Testing an antibody Fv against the hydrogenase maturation factor HypA

The target is HypA, a bacterial protein that helps supply nickel to hydrogenase enzymes. The binder is an antibody Fv, a VH domain paired with a VL domain. Every structure and every outcome here is a computational prediction; nothing was measured in the laboratory. Residues are numbered sequentially along each chain, not by an antibody scheme.

Target sequence: MHELSITQSIVEACNERAAGARVLRVTLEVGSLSCVMPDALRFCYEVVCEGTPLQGSTLEIIRIPGLSRCHDCGATVQMDDLLSSCHCGSINLERPRGGDQLRIKSMEIEEAA

Starting design: VH: EVKLLESGPGLVAPSESLSITCTISGFKHGLSRESWIRQPPGKGLEWLGVISFDGEIYFNSLFKSRLSITRDNSKSQVFLEMDSLQTDDTAMYYCAKHPILTEDTYWGQGTSVTVSS VL: EIVMTQSPKFMSTSIGDRVNITCKATQNVLYYITWYQQKPGQSPQALIFLISNLETGVPARFTGSGSGTDFTLTINNVKSEDLADYFCLQDDSSSRTFGSGTKLEIK

Predicted complex (target, then binder):
């Protein structure tokens, strides 16, 4: 349900930008620490795009990790989930920065032949 | 055409509170984040805070204890409140809108706030 | 917290010159860098988003580059209308920090 509303907003934004051109690909950034589920987005996308200029287009999802700092060794840790650990073996990590993005990075449209 | 307009008190006495309203028009579709920025006279830009798509709020840690940000989607308005103003809070205050499509960024023209007795 | 160190603080240049303005982050900011131009008496205007992508209407003589912690705005063939303050911004989903700014003056 939440992913459906998000997908509708994405498709509306893309459709407005395309201005009648057929859309081939939409690239999204979705943070790895986000509550937004990529598989649910892909399912909703297929359904919502029916009957629009985006029908048949590819949805590409890029996962963006959160960034944390290890309290034990000071290294930067890219967090793909909240269970991530430092290369030194520590789980004593700062609260992550970022990782909850939701953005349309780009879209490809079909040029008139 | 997307437009943002800040509306604030202009003059505030020291130790008093500031309330600014950002009214947004012309945005029809999609998810967006809204943020507040200020610029003291002759100085650089200071980020104050942002309200995300789902209403989660992040503040600049230097101002966190004094700030409140709220959004009313039915009125297309975002609100900044700041407590305990002092003379160094004198600045131009801006709102900005960051739609889900990353190339879109919109700023208001700003509203001047002077903190003086 | 992330600090964005911007240099130079001030630059005076001639029309036709090439100018480099740098920002250095205290932590990896991935590719979430935006460059802003602020002409005298105006609100800031975005020039470049995601390190190197030009905003609509921005001349191609503006280019952005960098990765991770080090980023550069390059202005080729400087024109009189480029007189402005320039700021970098790191913008992840939970924090935002502006660089200290660069004042560009035209001789």
């Amino acid at each position: 349900m939440h992913e459906l509303s998000i997908t509708q907003s994405i498709v509306e934004a893309c459709n407005e930008r395309a201005a009648g051109a057929r859309v081939l690909r939409v690239t999204l950034e979705v943070g790895s620490l986000s509550c937004v589920m990529p598989d649910a987005l892909r399912f909703c996308y297929e359904v919502v795009c029916e009957g629009t200029p985006l029908q048949g287009s590819t949805l590409e999802i890029i996962r963006i990790p959160g960034l944390s700092r290890c309290h034990d060794c000071g290294a930067t840790v890219q967090m793909d989930d909240l269970l991530s650990s430092c290369h030194c073996g520590s789980i004593n990590l700062e609260r992550p920065r970022g990782g909850d993005q939701l953005r349309i990075k780009s879209m490809e449209i079909e040029e008139a032949a | 055409e997307v437009k943002l307009l800040e509306s604030g008190p202009g003059l505030v006495a020291p130790s008093e509170s500031l309330s600014i309203t950002c009214t947004i028009s012309g945005f029809k579709h999609g998810l967006s984040r809204e943020s507040w920025i200020r610029q003291p006279p002759g100085k650089g830009l200071e980020w104050l805070g942002v309200i995300s798509f789902d209403g989660e709020i992040y503040f600049n840690s230097l101002f966190k204890s004094r700030l409140s940000i709220t959004r009313d989607n039915s009125k297309s308005q975002v609100f900044l409140e700041m407590d305990s103003l002092q003379t160094d809070d004198t600045a131009m205050y801006y709102c900005a809108k960051h739609p889900i499509l990353t190339e879109d960024t919109y700023w208001g023209q700003g509203t001047s706030v002077t903190v003086s007795s | 917290e992330i600090v964005m160190t911007q240099s130079p603080k001030f630059m005076s240049t001639s029309i036709g010159d090439r100018v480099n303005i740098t920002c250095k982050a205290t932590q990896n900011v991935l590719y979430y860098i935006t460059w802003y131009q602020q002409k005298p008496g105006q609100s800031p205007q975005a020039l470049i988003f995601l390190i190197s992508n030009l905003e609509t209407g921005v001349p191609a003589r503006f280019t952005g580059s960098g990765s991770g912690t080090d980023f550069t705005l390059t202005i080729n063939n400087v024109k009189s209308e480029d007189l402005a303050d320039y700021f970098c911004l790191q913008d992840d989903s939970s924090s935002r920090t502006f660089g200290s700014g660069t004042k560009l003056e035209i001789k």

In the modelled starting complex, VH sits against a helix and a neighboring strand of HypA. Its Leu31 packs on target Ile6 and Ser9, while Ile100 and Leu101 in CDR-H3 cover Ile10, Arg17 and the strand from Leu102 to Ile104. Nearby, VH Glu103 and Asp104 form salt bridges with target Arg17. VL covers the other side: Tyr31 and Tyr32 hydrogen-bond to target Glu29, Asp91 pairs with Arg103, and Asp92 pairs with Arg97 in a loop. This design is the first baseline. Each variant below is compared with the baseline of the moment, which changes only when a variant replaces it.

Q: What happens when VL takes two mutations, Tyr32 to Gln in CDR-L1 and Ser95 to Lys in CDR-L3?

A: This variant is a far poorer predicted binder, and the baseline stays. Tyr32 hydrogen-bonds to target Glu29 and packs on Glu29, Ile64, Gln101 and Arg103; Ser95 has no steady contact. Neither new residue can be placed reliably in the model. Losing the aromatic ring at 32 may be costly, but the paired change leaves the blame unassigned.

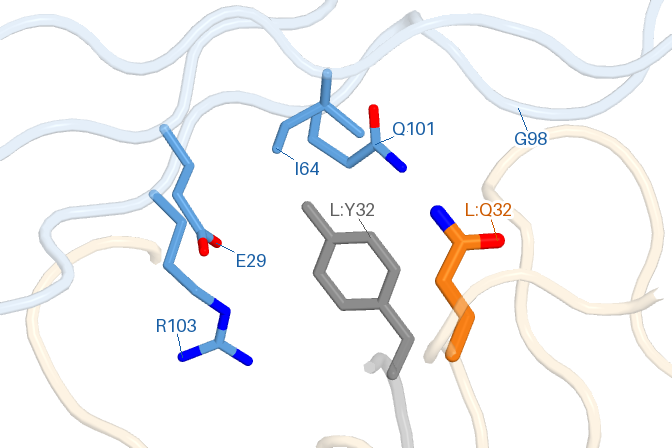
VL Tyr32 to Gln, with the old side chain in gray, the new one in orange and target Glu29, Ile64, Gly98, Gln101 and Arg103 in blue. In every panel, a dashed line is a polar contact in that particular model; some don't hold up in repeat predictions, and the text doesn't count them.

Q: In CDR-H3, can VH Asp104 to Glu keep the same charge on a longer side chain?

A: It is a poorer predicted binder, so Asp104 remains. In the baseline, Asp104 forms a salt bridge with target Arg17. Glu104 has no dependable modelled position, so its contacts can't be read. The charge is unchanged, which suggests that the extra length is what fits badly.

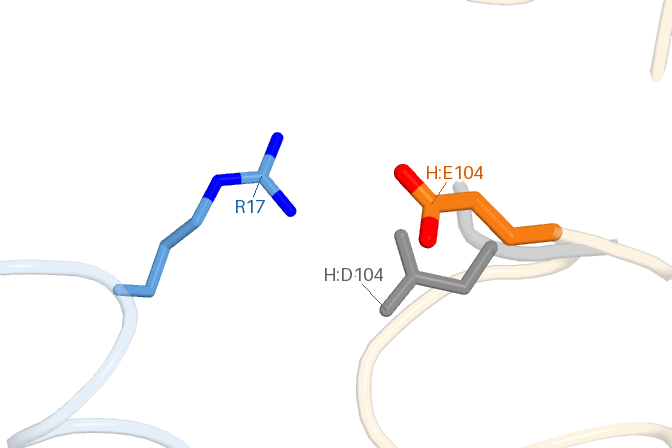
VH Asp104 to Glu, beside target Arg17.

Q: What does a negative charge do at the heart of CDR-H3, with VH Ile100 to Glu?

A: The variant is a poorer predicted binder and isn't carried forward. Ile100 packs on target Ile10, Leu102, Arg103 and Ile104, and shares a backbone-to-backbone hydrogen bond with Ile104. Glu100 keeps only slight contact with Leu102 and Arg103. A charged side chain is probably a poor match for the greasy residues here, even with an arginine close by.

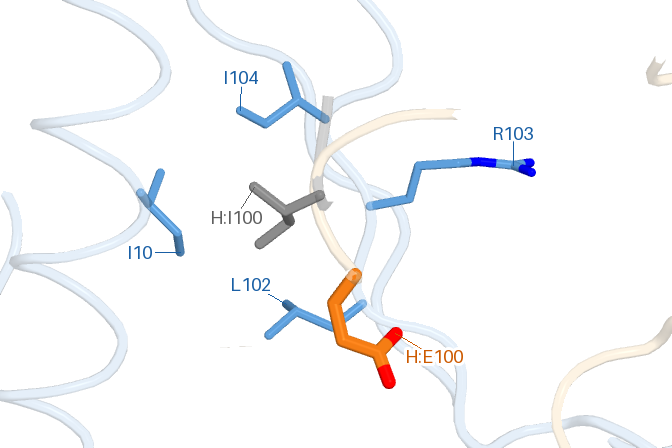
VH Ile100 to Glu, with target Ile10, Leu102, Arg103 and Ile104.

Q: How does VL respond to Tyr31 to Phe in CDR-L1 together with Ser94 to Thr in CDR-L3?

A: Together they make a far poorer predicted binder, and the baseline holds. Tyr31 hydrogen-bonds to target Glu29 and packs on it, while the Ser94 side chain hydrogen-bonds to the backbone of Gly98. Neither replacement has a trustworthy modelled position. Phe lacks the hydroxyl that can bond to Glu29, a possible reason, though this pair can't separate the two effects.

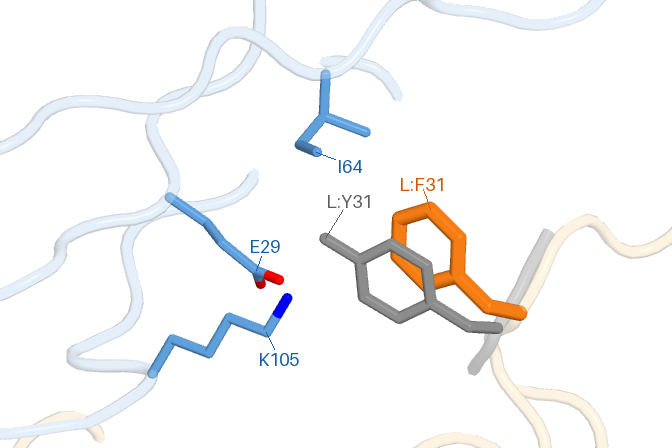
VL Tyr31 to Phe, laid onto the earlier design's pose, with target Glu29, Ile64 and Lys105.

Q: What if each domain changes once, with VH Phe53 to Tyr in CDR-H2 and VL Leu30 to Arg in CDR-L1?

A: This is a better predicted binder, and both mutations enter the new baseline. Tyr53 still packs on target Leu102, as Phe53 did. Arg30 still packs on Leu67 and adds a side-chain hydrogen bond to the backbone of Pro65. That polar contact may help, but the mutations came together, and CDR-H3 also shifts, with Ile100 giving up some contacts while Leu101 gains Ser9 and Ile10.

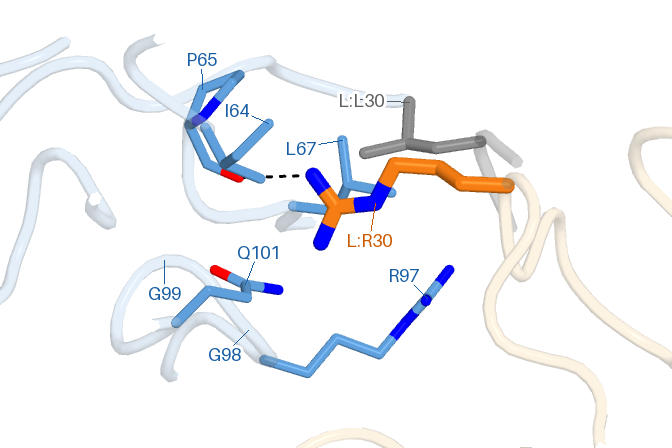
VL Leu30 to Arg, with target Ile64, Pro65, Leu67, Arg97, Gly98, Gly99 and Gln101.

Q: Starting from that baseline, what follows from returning VL Arg30 to Leu while changing VL Ser94 to Thr?

A: The variant is about as good a predicted binder as the baseline, which stays. Leu30 loses the hydrogen bond to Pro65 and nearly all contact with target Leu67. Thr94 keeps the side-chain bond to the backbone of Gly98 and also packs on that glycine. One change may offset the other, so the value of Arg30 remains uncertain.

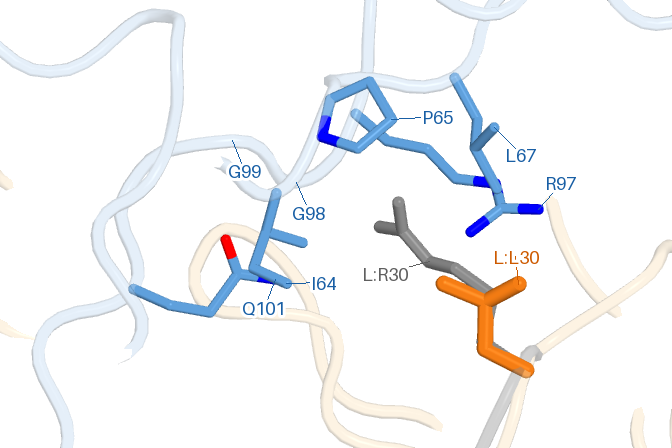
VL Arg30 to Leu, with target Ile64, Pro65, Leu67, Arg97, Gly98, Gly99 and Gln101.

Q: Does a larger aromatic suit CDR-H2, when VH Tyr53 to Trp is joined by VL Arg30 to Ile?

A: The pair is a far poorer predicted binder and is dropped. Trp53 actually touches more, packing on target Ile6, Val36 and Leu102 where Tyr53 met only Leu102. Ile30 keeps Leu67 but loses the hydrogen bond to Pro65, and VL Tyr31 loses its bond to Glu29. Trp may be too bulky here, but neither mutation can be singled out.

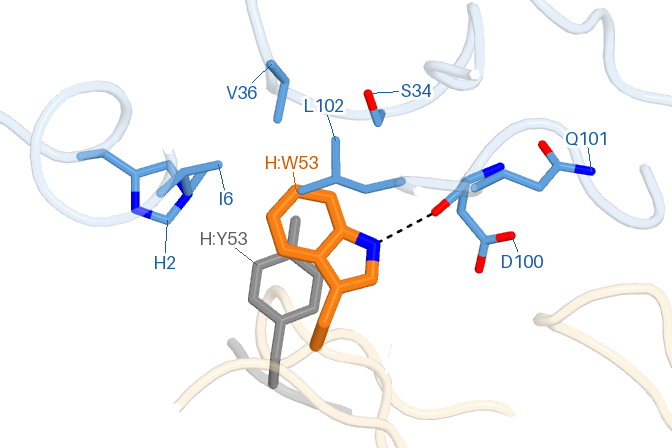
VH Tyr53 to Trp, with target His2, Ile6, Ser34, Val36, Asp100, Gln101 and Leu102.

Q: And if the same VH position becomes basic, with Tyr53 to Lys alone?

A: It is a poorer predicted binder, so Tyr53 stays. Lys53 still packs on target Leu102 and gains a side-chain hydrogen bond to the backbone of Asp100. Meanwhile VH Leu31 loses its packing on Ile6 and Ser9. The new polar bond apparently doesn't make up for the lost aromatic ring and nonpolar contact.

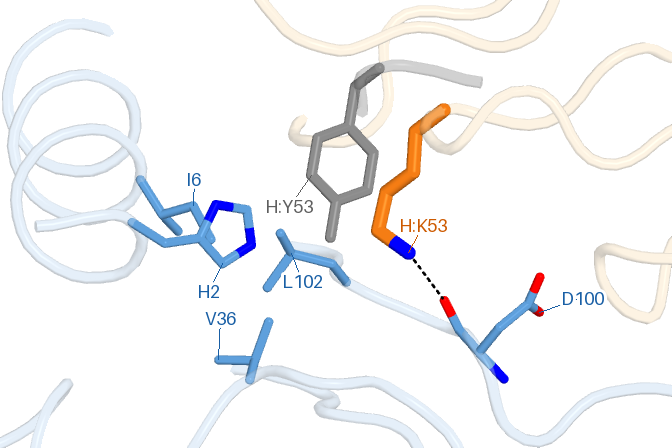
VH Tyr53 to Lys, with target His2, Ile6, Val36, Asp100 and Leu102.

Q: Can an acidic residue be shortened in CDR-H3, with VH Glu103 to Asp, alongside VL Val29 to Ile in CDR-L1?

A: The result is roughly an equal predicted binder, and the baseline is kept. Glu103 forms a salt bridge with target Arg17, whereas Asp103 forms one with Arg103. Swapping one arginine partner for another may explain the small net effect. At VL 29, both side chains make only marginal contact with Arg97.

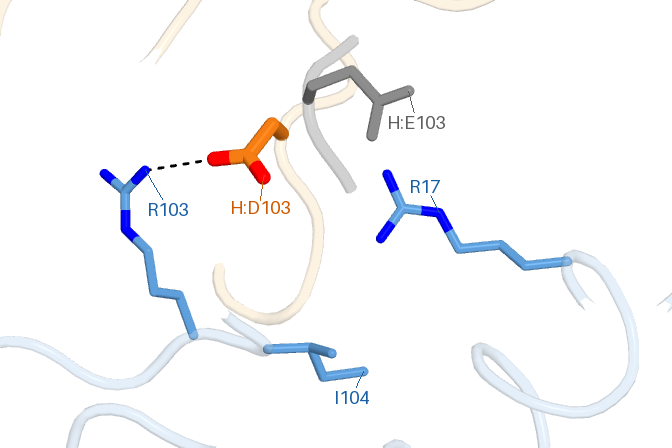
VH Glu103 to Asp, with target Arg17, Arg103 and Ile104.

Q: Is there room for an aromatic ring in CDR-H3, with VH Leu101 to Phe?

A: The variant is much the same predicted binder, so Leu101 remains. Leu101 packs on target Ser9, Ile10 and Ile104. Phe101 spreads over Ile6, Ile10, Leu28, Leu102, Arg103 and Ile104 and adds a backbone-to-backbone hydrogen bond with Leu102, while VH Leu31 loses Ser9. The contacts don't show why this wider reach brings no predicted gain.

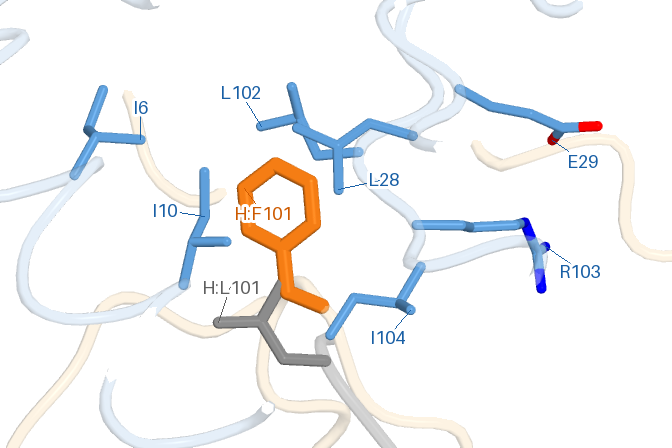
VH Leu101 to Phe, with target Ile6, Ile10, Leu28, Glu29, Leu102, Arg103 and Ile104.

Q: What does a rigid residue do at the neighboring position, with VH Ile100 to Pro?

A: It is neither clearly better nor clearly poorer as a predicted binder, and the baseline stays. In this baseline, Ile100 packs only on target Leu102. Pro100 moves to Ile104, packing on it and sharing a backbone-to-backbone hydrogen bond. One nonpolar contact replaces another, which may be why little changes.

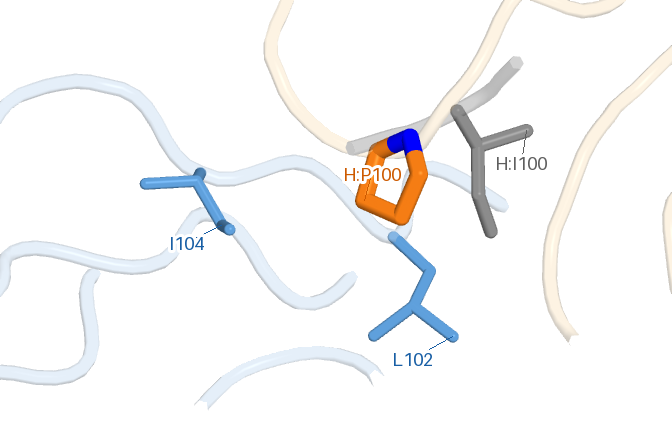
VH Ile100 to Pro, with target Leu102 and Ile104.

Q: How does VL fare with Tyr32 to Lys as the only mutation?

A: It is a far poorer predicted binder, and Tyr32 stays. The tyrosine hydrogen-bonds to target Glu29 and packs on Gln101. Lys32 can't be positioned with confidence, even though its charge is opposite to that of Glu29. Charge attraction alone is probably no substitute for the aromatic ring.

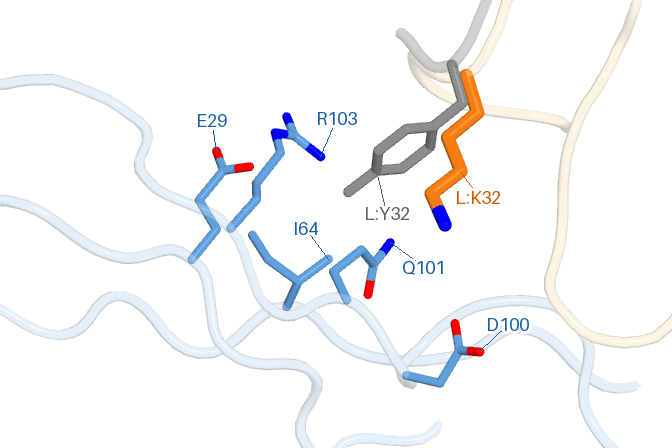
VL Tyr32 to Lys, with target Glu29, Ile64, Asp100, Gln101 and Arg103.

Q: What comes of lengthening an amide side chain in CDR-L1, with VL Asn28 to Gln?

A: The variant is a better predicted binder, and Gln28 joins the baseline. The direct contact looks unchanged: residue 28 uses its backbone to hydrogen-bond with target Arg97 before and after. In VH, His29 now packs on Glu12, and Ile100 regains Arg103 and its backbone bond with Ile104, while Leu101 leaves Ser9 and Ile10. How a VL change would cause these shifts isn't clear from the contacts.

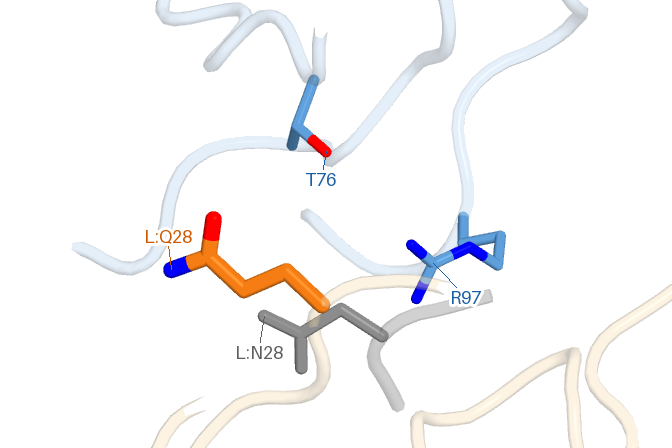
VL Asn28 to Gln, with target Thr76 and Arg97.

Q: At the edge of the site, what does VH Lys28 to Thr do in CDR-H1?

A: This is a poorer predicted binder, so Lys28 is retained. Lys28 packs on target Glu16, and the shorter Thr28 scarcely reaches it. Losing a long, positively charged side chain beside an acidic residue is a plausible cause.

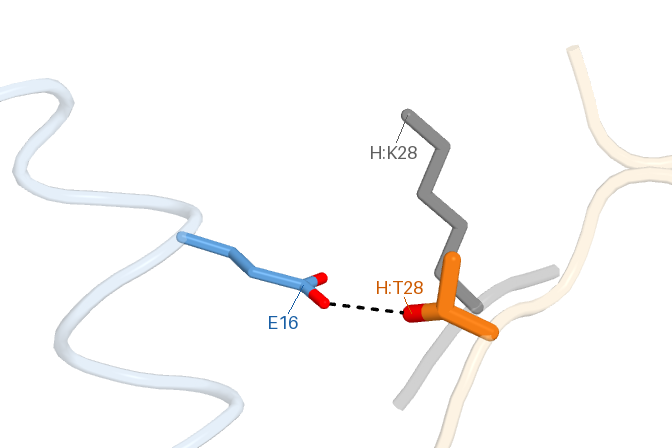
VH Lys28 to Thr, beside target Glu16.

Q: What does another acid do in CDR-L3, with VL Ser93 to Asp?

A: It is a better predicted binder, and Asp93 enters the baseline. Ser93 hydrogen-bonds to target Asp100. Asp93 instead sits near that like-charged residue but forms a salt bridge with Arg103. VL Arg30 also gains a side-chain hydrogen bond to the backbone of Arg97, while VL Asp92 loses its salt bridge with Arg97. The attraction to Arg103 probably outweighs the repulsion from Asp100.

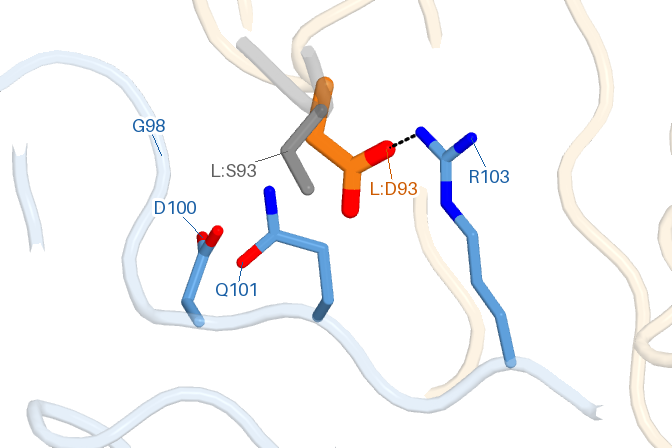
VL Ser93 to Asp, with target Gly98, Asp100, Gln101 and Arg103.

Q: How sensitive is CDR-H3 to trimming a nonpolar side chain, with VH Ile100 to Val?

A: The variant is a far poorer predicted binder, and Ile100 stays. In the current baseline, Ile100 packs on target Ile10, Leu102, Arg103 and Ile104 and shares a backbone-to-backbone bond with Ile104. Val100 keeps only Leu102, and VH Thr102 loses its own backbone-to-backbone bond with Ile104. The smaller side chain may fill the site less well, though so large a drop is surprising for so small a change.

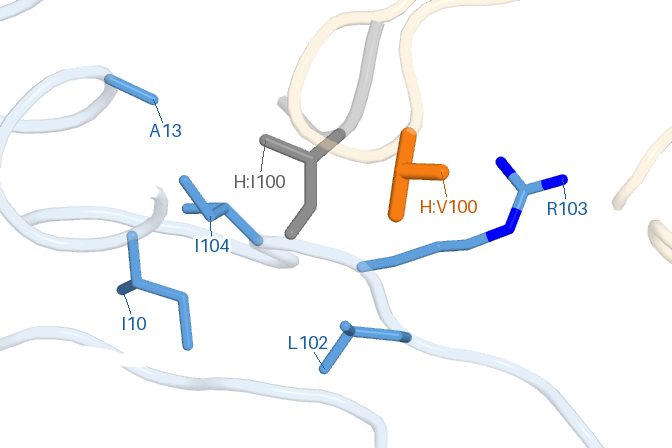
VH Ile100 to Val, with target Ile10, Ala13, Leu102, Arg103 and Ile104.

Q: Can an aromatic replace an acid in CDR-L3, with VL Asp91 to Tyr?

A: It is a far poorer predicted binder, so Asp91 remains. Asp91 holds target Arg103 with a salt bridge and a backbone hydrogen bond. Tyr91 makes no lasting contact with the target. Removing a negative charge that faces an arginine is the likeliest reason.

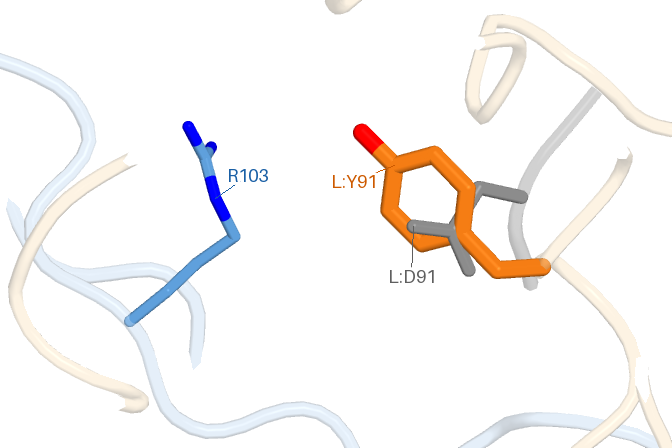
VL Asp91 to Tyr, beside target Arg103.

The overall best is therefore the baseline that carries VH Phe53 to Tyr and VL Leu30 to Arg, Asn28 to Gln and Ser93 to Asp. It is a far better predicted binder than the starting design.

Final design: VH: EVKLLESGPGLVAPSESLSITCTISGFKHGLSRESWIRQPPGKGLEWLGVISYDGEIYFNSLFKSRLSITRDNSKSQVFLEMDSLQTDDTAMYYCAKHPILTEDTYWGQGTSVTVSS VL: EIVMTQSPKFMSTSIGDRVNITCKATQQVRYYITWYQQKPGQSPQALIFLISNLETGVPARFTGSGSGTDFTLTINNVKSEDLADYFCLQDDDSSRTFGSGTKLEIK

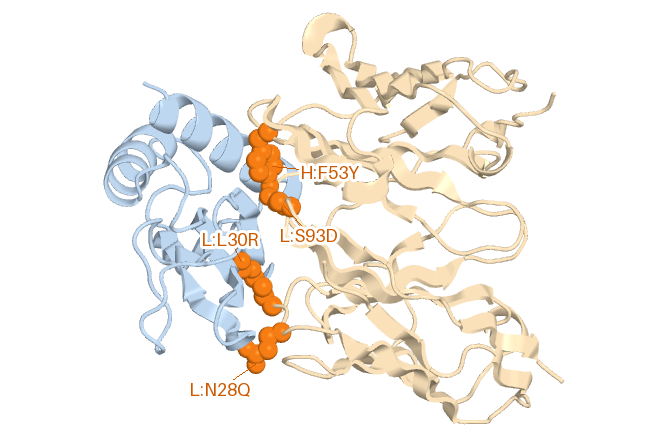
The whole final complex, with the target in pale blue, the binder in pale orange and the side chains that differ from the start shown as orange spheres.

What does this target want from a binder? The predictions favor acids facing its arginines: VL Asp91 and Asp93 toward Arg103, and VH Glu103 and Asp104 toward Arg17. Length appears to matter at 104, while 103 may tolerate Asp, tested only alongside another mutation. The target's acidic residues call for different partners. VL Tyr32 should stay aromatic near Glu29, Tyr31 probably should too, and VH Lys28 suits Glu16.

Against Ile10 and the strand from Leu102 to Ile104, VH position 100 favors isoleucine. Glu and Val are both predicted to hurt, while Pro was neutral in an earlier baseline. Leu101 can become Phe without clear gain. At VH 53, Tyr is the safest choice: Lys is poorer, and Trp failed only in company with another change. VL Arg30 and Gln28 belong to the best design, but Arg30's own share is unproven and Gln28's benefit is unexplained. The main things to avoid are removing the acids that face arginines, putting charge into the nonpolar patch, and assuming that more contacts mean a better predicted binder.